The binder covers a largely helical patch on acyl carrier protein from Pseudomonadaceae. The middle of the patch is hydrophobic, with polar and acidic loop residues at one end and a phenylalanine beside a glutamate at the other. The binder itself is a 76-residue minibinder that lays two helices against this surface.

Target: MVDLVEMRESIAKILSIPVDKLHGETRLENSENWDSMARIGIVAMVFEQARVSVSGEEIERVITLQDLFDLIDGKIKDAA

Starting binder: PSEGERRRQIEREARGVKRRGALHAAVKALLERLHREAVEAGSDERRRTVEAIMRMAADDLKQILRDGREVARRAA

A model of the two together, with the target as the first chain:
Amino acid sequence: MVDLVEMRESIAKILSIPVDKLHGETRLENSENWDSMARIGIVAMVFEQARVSVSGEEIERVITLQDLFDLIDGKIKDAA
Amino acid sequence: PSEGERRRQIEREARGVKRRGALHAAVKALLERLHREAVEAGSDERRRTVEAIMRMAADDLKQILRDGREVARRAA
Repeated sequence: MVDLVEMRESIAKILSIPVDKLHGETRLENSENWDSMARIGIVAMVFEQARVSVSGEEIERVITLQDLFDLIDGKIKDAA
Repeated sequence: PSEGERRRQIEREARGVKRRGALHAAVKALLERLHREAVEAGSDERRRTVEAIMRMAADDLKQILRDGREVARRAA
């Protein structure tokens, strides 16, 4: 079972921003820390927490936090 | 550009390199744990996935080290 609260907190930690500035419409690229290592860290964390594999290409297409959650949800459903 | 502006730019670049290095270390530790768990589970699929992510992180570390040398060269 994926805990979206925990995942949101992990993403905020990776981006080094307060979690209260990270909501569904937040554009992840607006963070000054949205770089290749942050994207790799998110891919690893998503595999840890949701057991799904997000490619580098897929994570690069993500614009908002909601886009990321939708991508992960789609992968969880496909794996079922 | 003024001397102060150049120094602030170099310091900002150095903080960026340090942050990416610290994040890389944390991601490496996570991936090593996930790799151990995949081996214990006997899952070749999970192991290969983790190893692919490890390769991505190792390649990005080379870039972090290159950026660090560039910043140090400018500061010298």

All structures and binding effects described here are computed, and none has been measured in the laboratory.

In the starting model, binder helix 1 runs from the target's loop residues N33 and D35, across M37, G41 and A44, to E48. Binder helix 2 comes back alongside it, passing over the target's F47, V43 and I40 to reach S36.

## Design 1: R19L and R33K

Both arginines sit on binder helix 1. R19 lies against target N33, hydrogen-bonds to it and forms a salt bridge with target D35, while R33 pairs with target E48.

In predicted binding, the variant is impaired, so the starting design stays. K33 keeps the salt bridge, but L19 makes no lasting contact. Position 19 is the likelier cause, since leucine offers the polar loop neither charge nor hydrogen bonds.

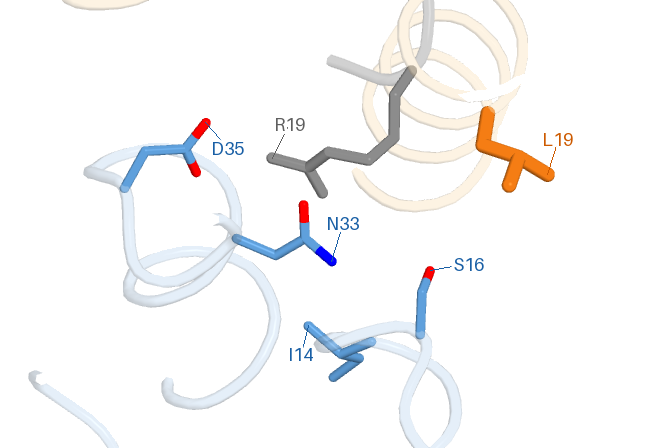
R19L near target I14, S16, N33 and D35, with the old side chain gray, the new one orange and target residues blue. Here and below, any dashes link polar atoms that lie close in one sampled model; some don't hold up in repeat predictions, and the text doesn't count them.

## Design 2: R19S and H24M

Serine now replaces the arginine that holds target N33 and D35, and methionine replaces binder H24, which rests on target M37.

With these substitutions, the target is expected to find the binder a looser partner, and neither is kept. M24 still meets M37, whereas S19 has no stable partner. Serine is polar but probably too short to reach the loop.

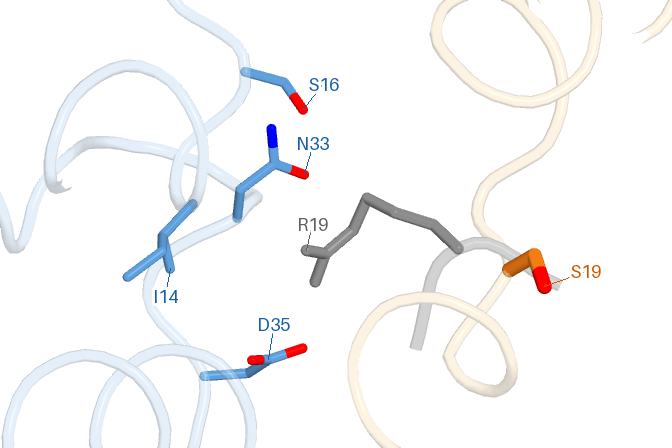
R19S beside target I14, S16, N33 and D35.

## Design 3: R33N and D60T

These positions lie at opposite ends of the interface. Binder R33 pairs with target E48, and D60, on helix 2, hydrogen-bonds to target S36 and touches I40.

The predicted outcome is a large loss of affinity, and the pair is dropped. The variant cannot be placed reliably on the target, so there are no new contacts to read. Disturbing polar anchors at both ends could explain this, although either substitution might be enough.

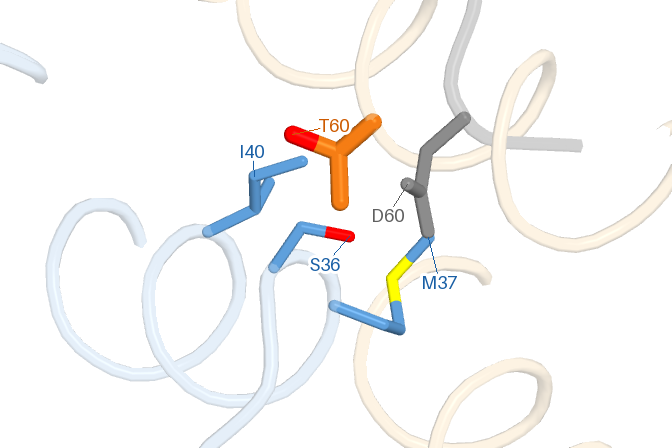
D60T, with the variant superimposed on the earlier design's pose, near target S36, M37 and I40.

## Design 4: R20Q

Binder R20, on helix 1, lies against target D35 without forming a salt bridge.

Modelled against the target, R20Q shows essentially no change in affinity, and arginine stays. Glutamine keeps the contact with D35 and adds a hydrogen bond to it. That bond may only replace one made with water, or make up for removing a positive charge near an acid.

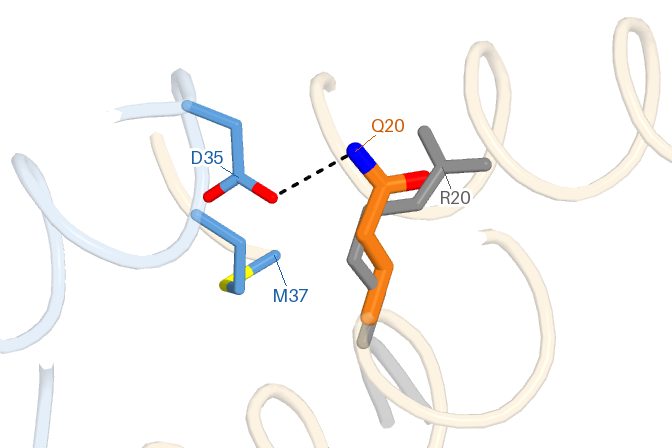
R20Q with target D35 and M37.

## Design 5: V27L and L34H

Binder V27 sits over target G41 in the middle of the patch. Two turns along helix 1, L34 leans on target E48.

Predicted binding improves over the starting design, and both substitutions are carried forward. L27 now reaches target M37 and I40 as well as G41, while H34 stays against E48. Binder R20 gains contact with M37 and D60 hydrogen-bonds to its backbone, although binder L30 and L31 lose their contacts. Glycine leaves a hollow on a helix surface, and leucine plausibly fills it better than valine, but the two substitutions are not tested separately.

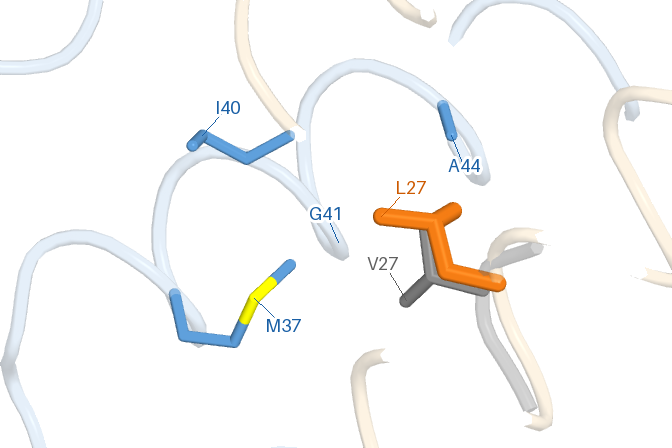
V27L among target M37, I40, G41 and A44.

## Design 6: R19K and H34W

Lysine replaces the arginine bound to target N33 and D35, and tryptophan replaces the histidine resting on target E48.

As far as predicted binding goes, this variant is severely impaired, and it is discarded. The model settles on no trustworthy arrangement. Lysine keeps the charge but lacks the flat guanidinium group that can engage both loop residues at once, and tryptophan may be too bulky for its site. Either could be responsible.

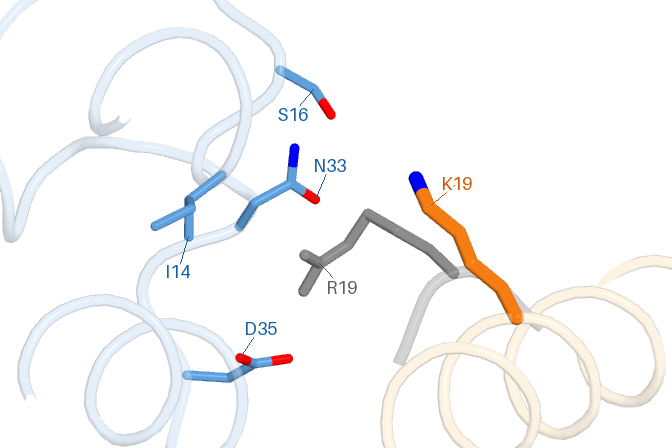
R19K near target I14, S16, N33 and D35.

## Design 7: M56V

Binder M56 extends from helix 2 to lie against target I40.

If M56V is built in, the target is predicted to find the binder a far looser partner, so methionine stays. The binding mode becomes uncertain, and here a single substitution is responsible. Valine is shorter, branched at the beta carbon and less suited to a helix, so it may both fall short of I40 and unsettle helix 2.

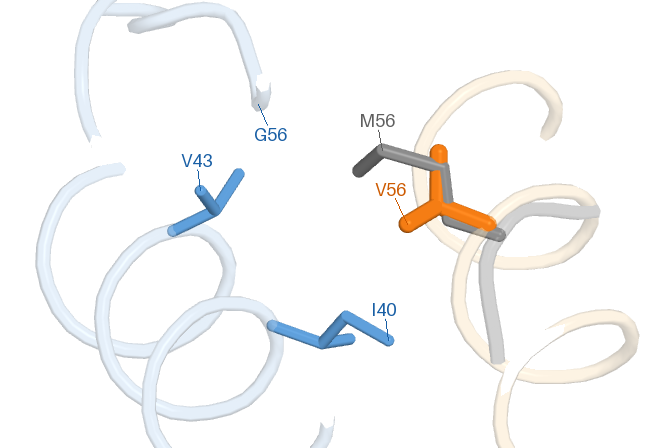
M56V with target I40, V43 and G56.

## Design 8: D60E

In the best design so far, binder D60 hydrogen-bonds to target S36 and the backbone of M37, and sits against both residues and I40.

For D60E the prediction is a gain of affinity, and glutamate is adopted. It keeps the S36 bond and the same packing but gives up the backbone bond. Elsewhere, binder L30 regains target E48 and H34 picks up target F47, while binder R20, L23 and L27 lose touch with target D35, A38 and M37, respectively. The longer side chain may let the helices settle more comfortably, though these mixed changes offer no clear explanation.

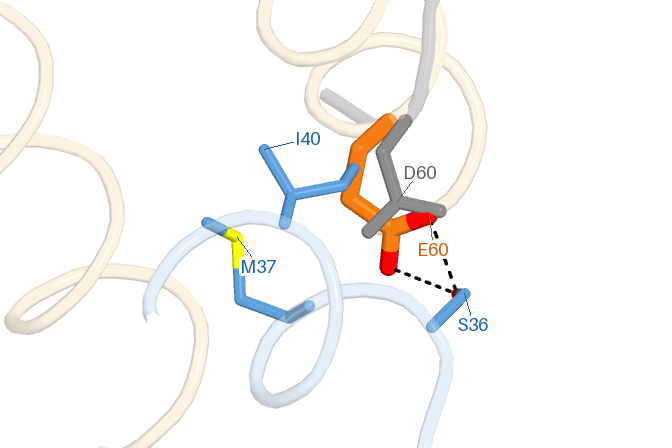
D60E against target S36, M37 and I40.

## Design 9: R19S

This time serine alone replaces binder R19, which still hydrogen-bonds to target N33 and pairs with D35.

Computed against the target, the variant shows a large loss in affinity and is set aside. It has no dependable docked position. With no accompanying substitution, the loss can be assigned to position 19, supporting the idea that the loop needs arginine's combination of reach, charge and hydrogen bonding.

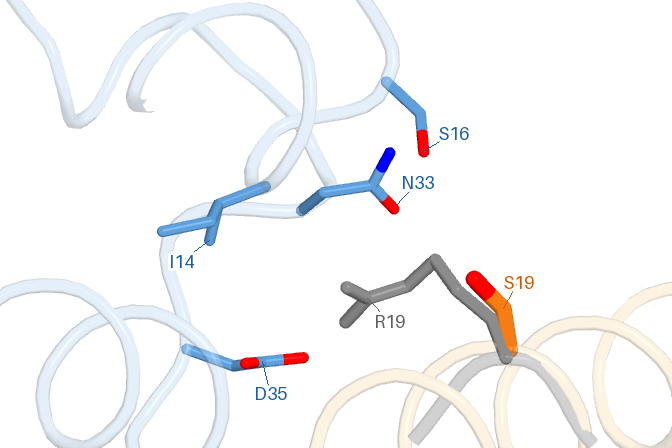
R19S, with the variant overlaid on the earlier design's pose, near target I14, S16, N33 and D35.

## Design 10: G16Q and H34L

Binder G16, a turn before R19, has no regular contact with the target. Binder H34 touches target F47 and E48.

Modelled binding improves over the best design so far, and both substitutions are kept. Q16 hydrogen-bonds to target N33, and the restored L34 touches E48 alone. Binder L23, L27 and L30 recover their contacts with target A38, M37 and A44, respectively. Glutamine may add to the hold on the loop while steadying the helix, although leucine could also contribute.

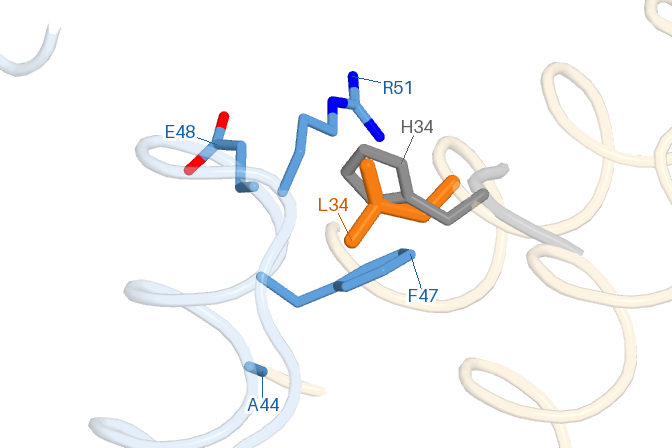
H34L with target A44, F47, E48 and R51.

## Design 11: R20K and T49V

Binder R20 now rests on target M37, and T49, on helix 2, rests on target F47.

In terms of predicted binding, the variant is about unchanged, and it is not taken forward. K20 keeps M37, V49 touches target S53 as well as F47, and binder I64 comes against M37. The added contacts may be too peripheral to matter.

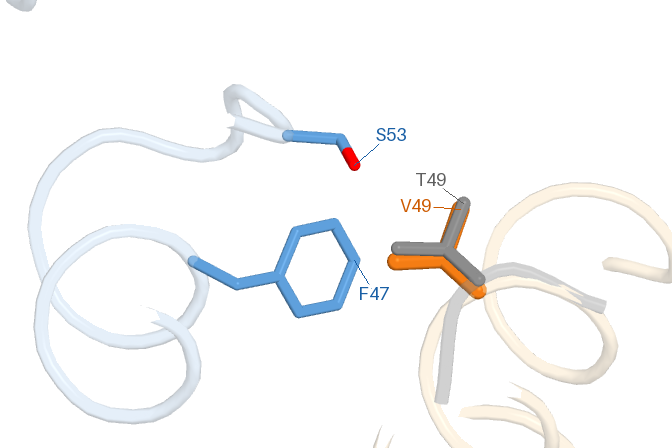
T49V beside target F47 and S53.

## Design 12: L34I

Binder L34, which lies against target E48, is exchanged for its isomer.

With L34I in place, the target is expected to find the binder much the same partner, so leucine remains. Isoleucine makes the same contact, suggesting that this edge of the site is not very selective about aliphatic shape.

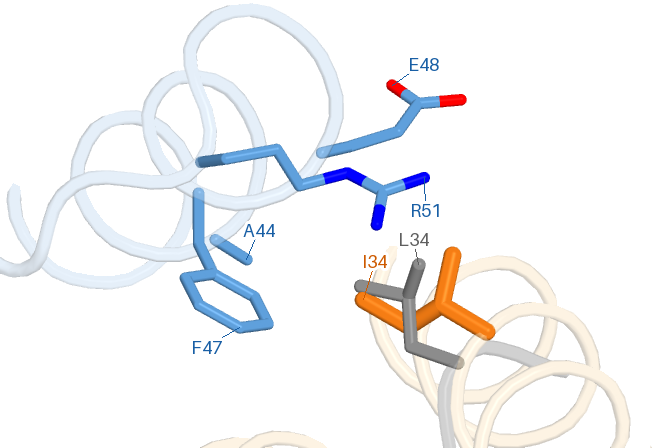
L34I near target A44, F47, E48 and R51.

## Design 13: R46M

Binder R46, on helix 2, lies against target F47, with its positive charge close to that of target R51.

The predicted result is no appreciable change in affinity, and R46 is retained. Methionine touches both F47 and R51 and removes the pairing of like charges. That repulsion was perhaps weak to begin with, screened by solvent.

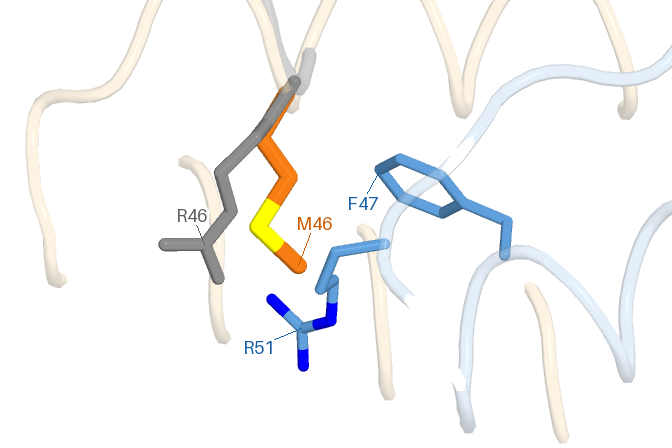
R46M with target F47 and R51.

## Design 14: R33E and V50L

The first substitution reverses the charge of the binder residue paired with target E48. The second enlarges a helix 2 residue that sits on target F47.

Modelled with the target, the variant suffers a large loss in affinity and is rejected. No convincing complex emerges. A glutamate facing E48 would turn attraction into repulsion, which seems the simplest reason, but leucine could also crowd F47.

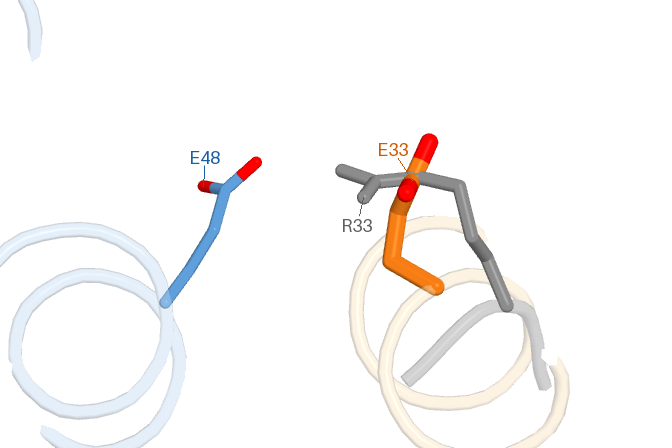
R33E, with the variant placed on the earlier design's pose, opposite target E48.

## Design 15: Q16I and I64M

Binder Q16 hydrogen-bonds to target N33, while I64, on helix 2, only grazes target M37.

Predicted binding deteriorates sharply against the best design so far, and neither substitution survives. I16 makes no persistent contact. M64 settles onto M37 as binder L27 loses it, and binder L31 gains target A44. Losing the N33 bond is a plausible cause, though the rearrangement around M37 may share the blame.

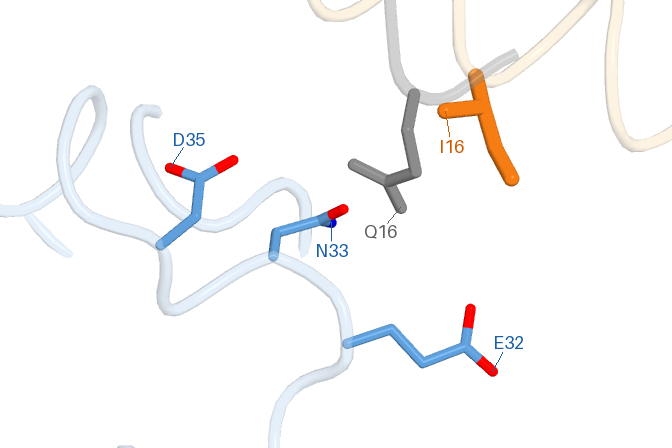
Q16I near target E32, N33 and D35.

## Design 16: V39E and R46M

Binder V39, late in helix 1, has no settled contact with the target. R46 lies on target F47, near R51.

For binding, this variant is predicted to be essentially unchanged, so the best design so far stands. E39 also finds no partner, and M46 keeps F47. This fits the view that position 46 can provide its packing with or without a charge.

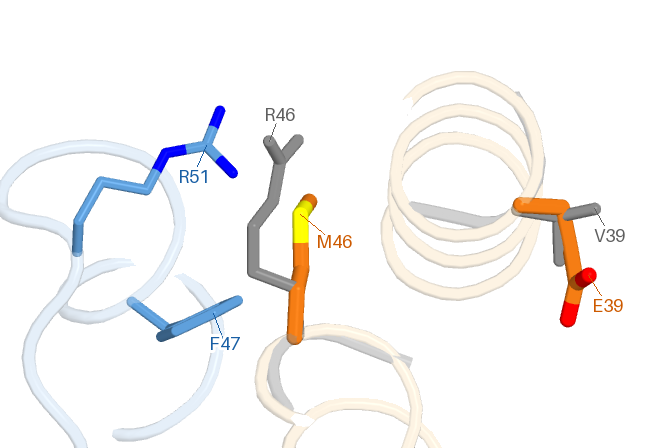
R46M and V39E, with target F47 and R51.

## Design 17: Q9E and L30I

Binder Q9, early in helix 1, does not engage the target, whereas L30 touches target A44 and E48.

If both are introduced, the target is predicted to find the binder an equivalent partner, and they are not adopted. E9 remains unengaged, I30 only brushes E48, and binder L27 loses target M37. The packing at position 30 therefore appears to contribute little.

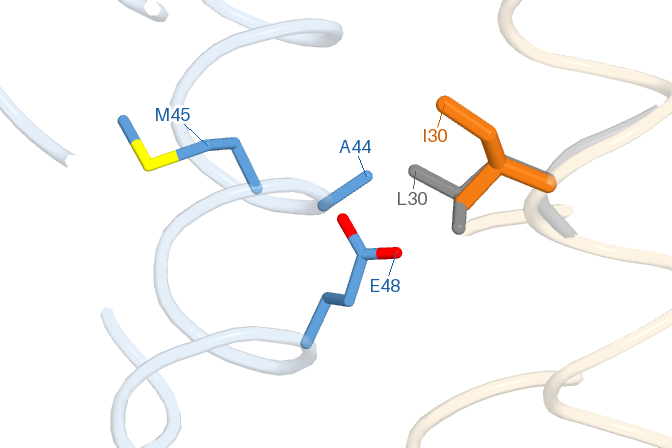
L30I beside target A44, M45 and E48.

## The resulting binder

The best overall is design 10, which differs from the start by G16Q, V27L and D60E, position 34 having returned to leucine. Its predicted binding is far better than that of the starting design, and its interface is modelled with confidence.

Final binder: PSEGERRRQIEREARQVKRRGALHAALKALLERLHREAVEAGSDERRRTVEAIMRMAADELKQILRDGREVARRAA

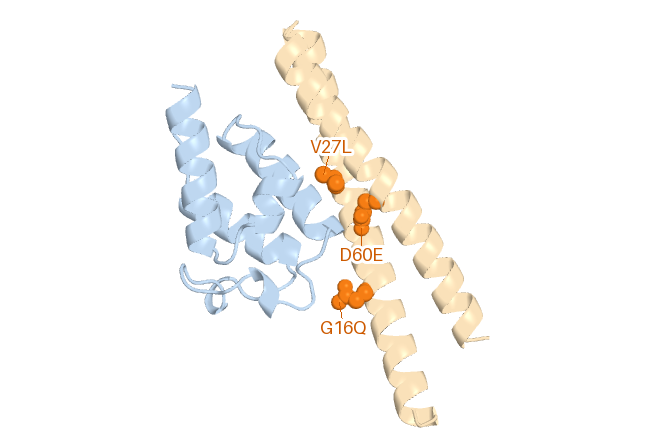
The whole final complex, with the target pale blue, the binder pale orange and the side chains that differ from the start as orange spheres.

## What this target wants

At the target's N33 and D35 loop, the predictions favor long polar side chains: arginine at binder position 19 and, less certainly, glutamine at 16. Across the hydrophobic middle they favor methionine at 56 against target I40, and probably leucine at 27 over target G41. Binder L23 and I53 also cover this stretch but are never varied. Glutamate is preferred to aspartate at binder position 60, beside target S36, and a positive residue at 33 appears to suit target E48.

Binder positions 20, 30, 34, 46 and 49 accept some modest substitutions with little predicted effect, even when these add contacts. The clearest things to avoid are serine at 19 and valine at 56, each of which alone causes a large predicted loss. The paired substitutions also argue against leucine or lysine at 19, isoleucine at 16, and removing or reversing the charge at 33.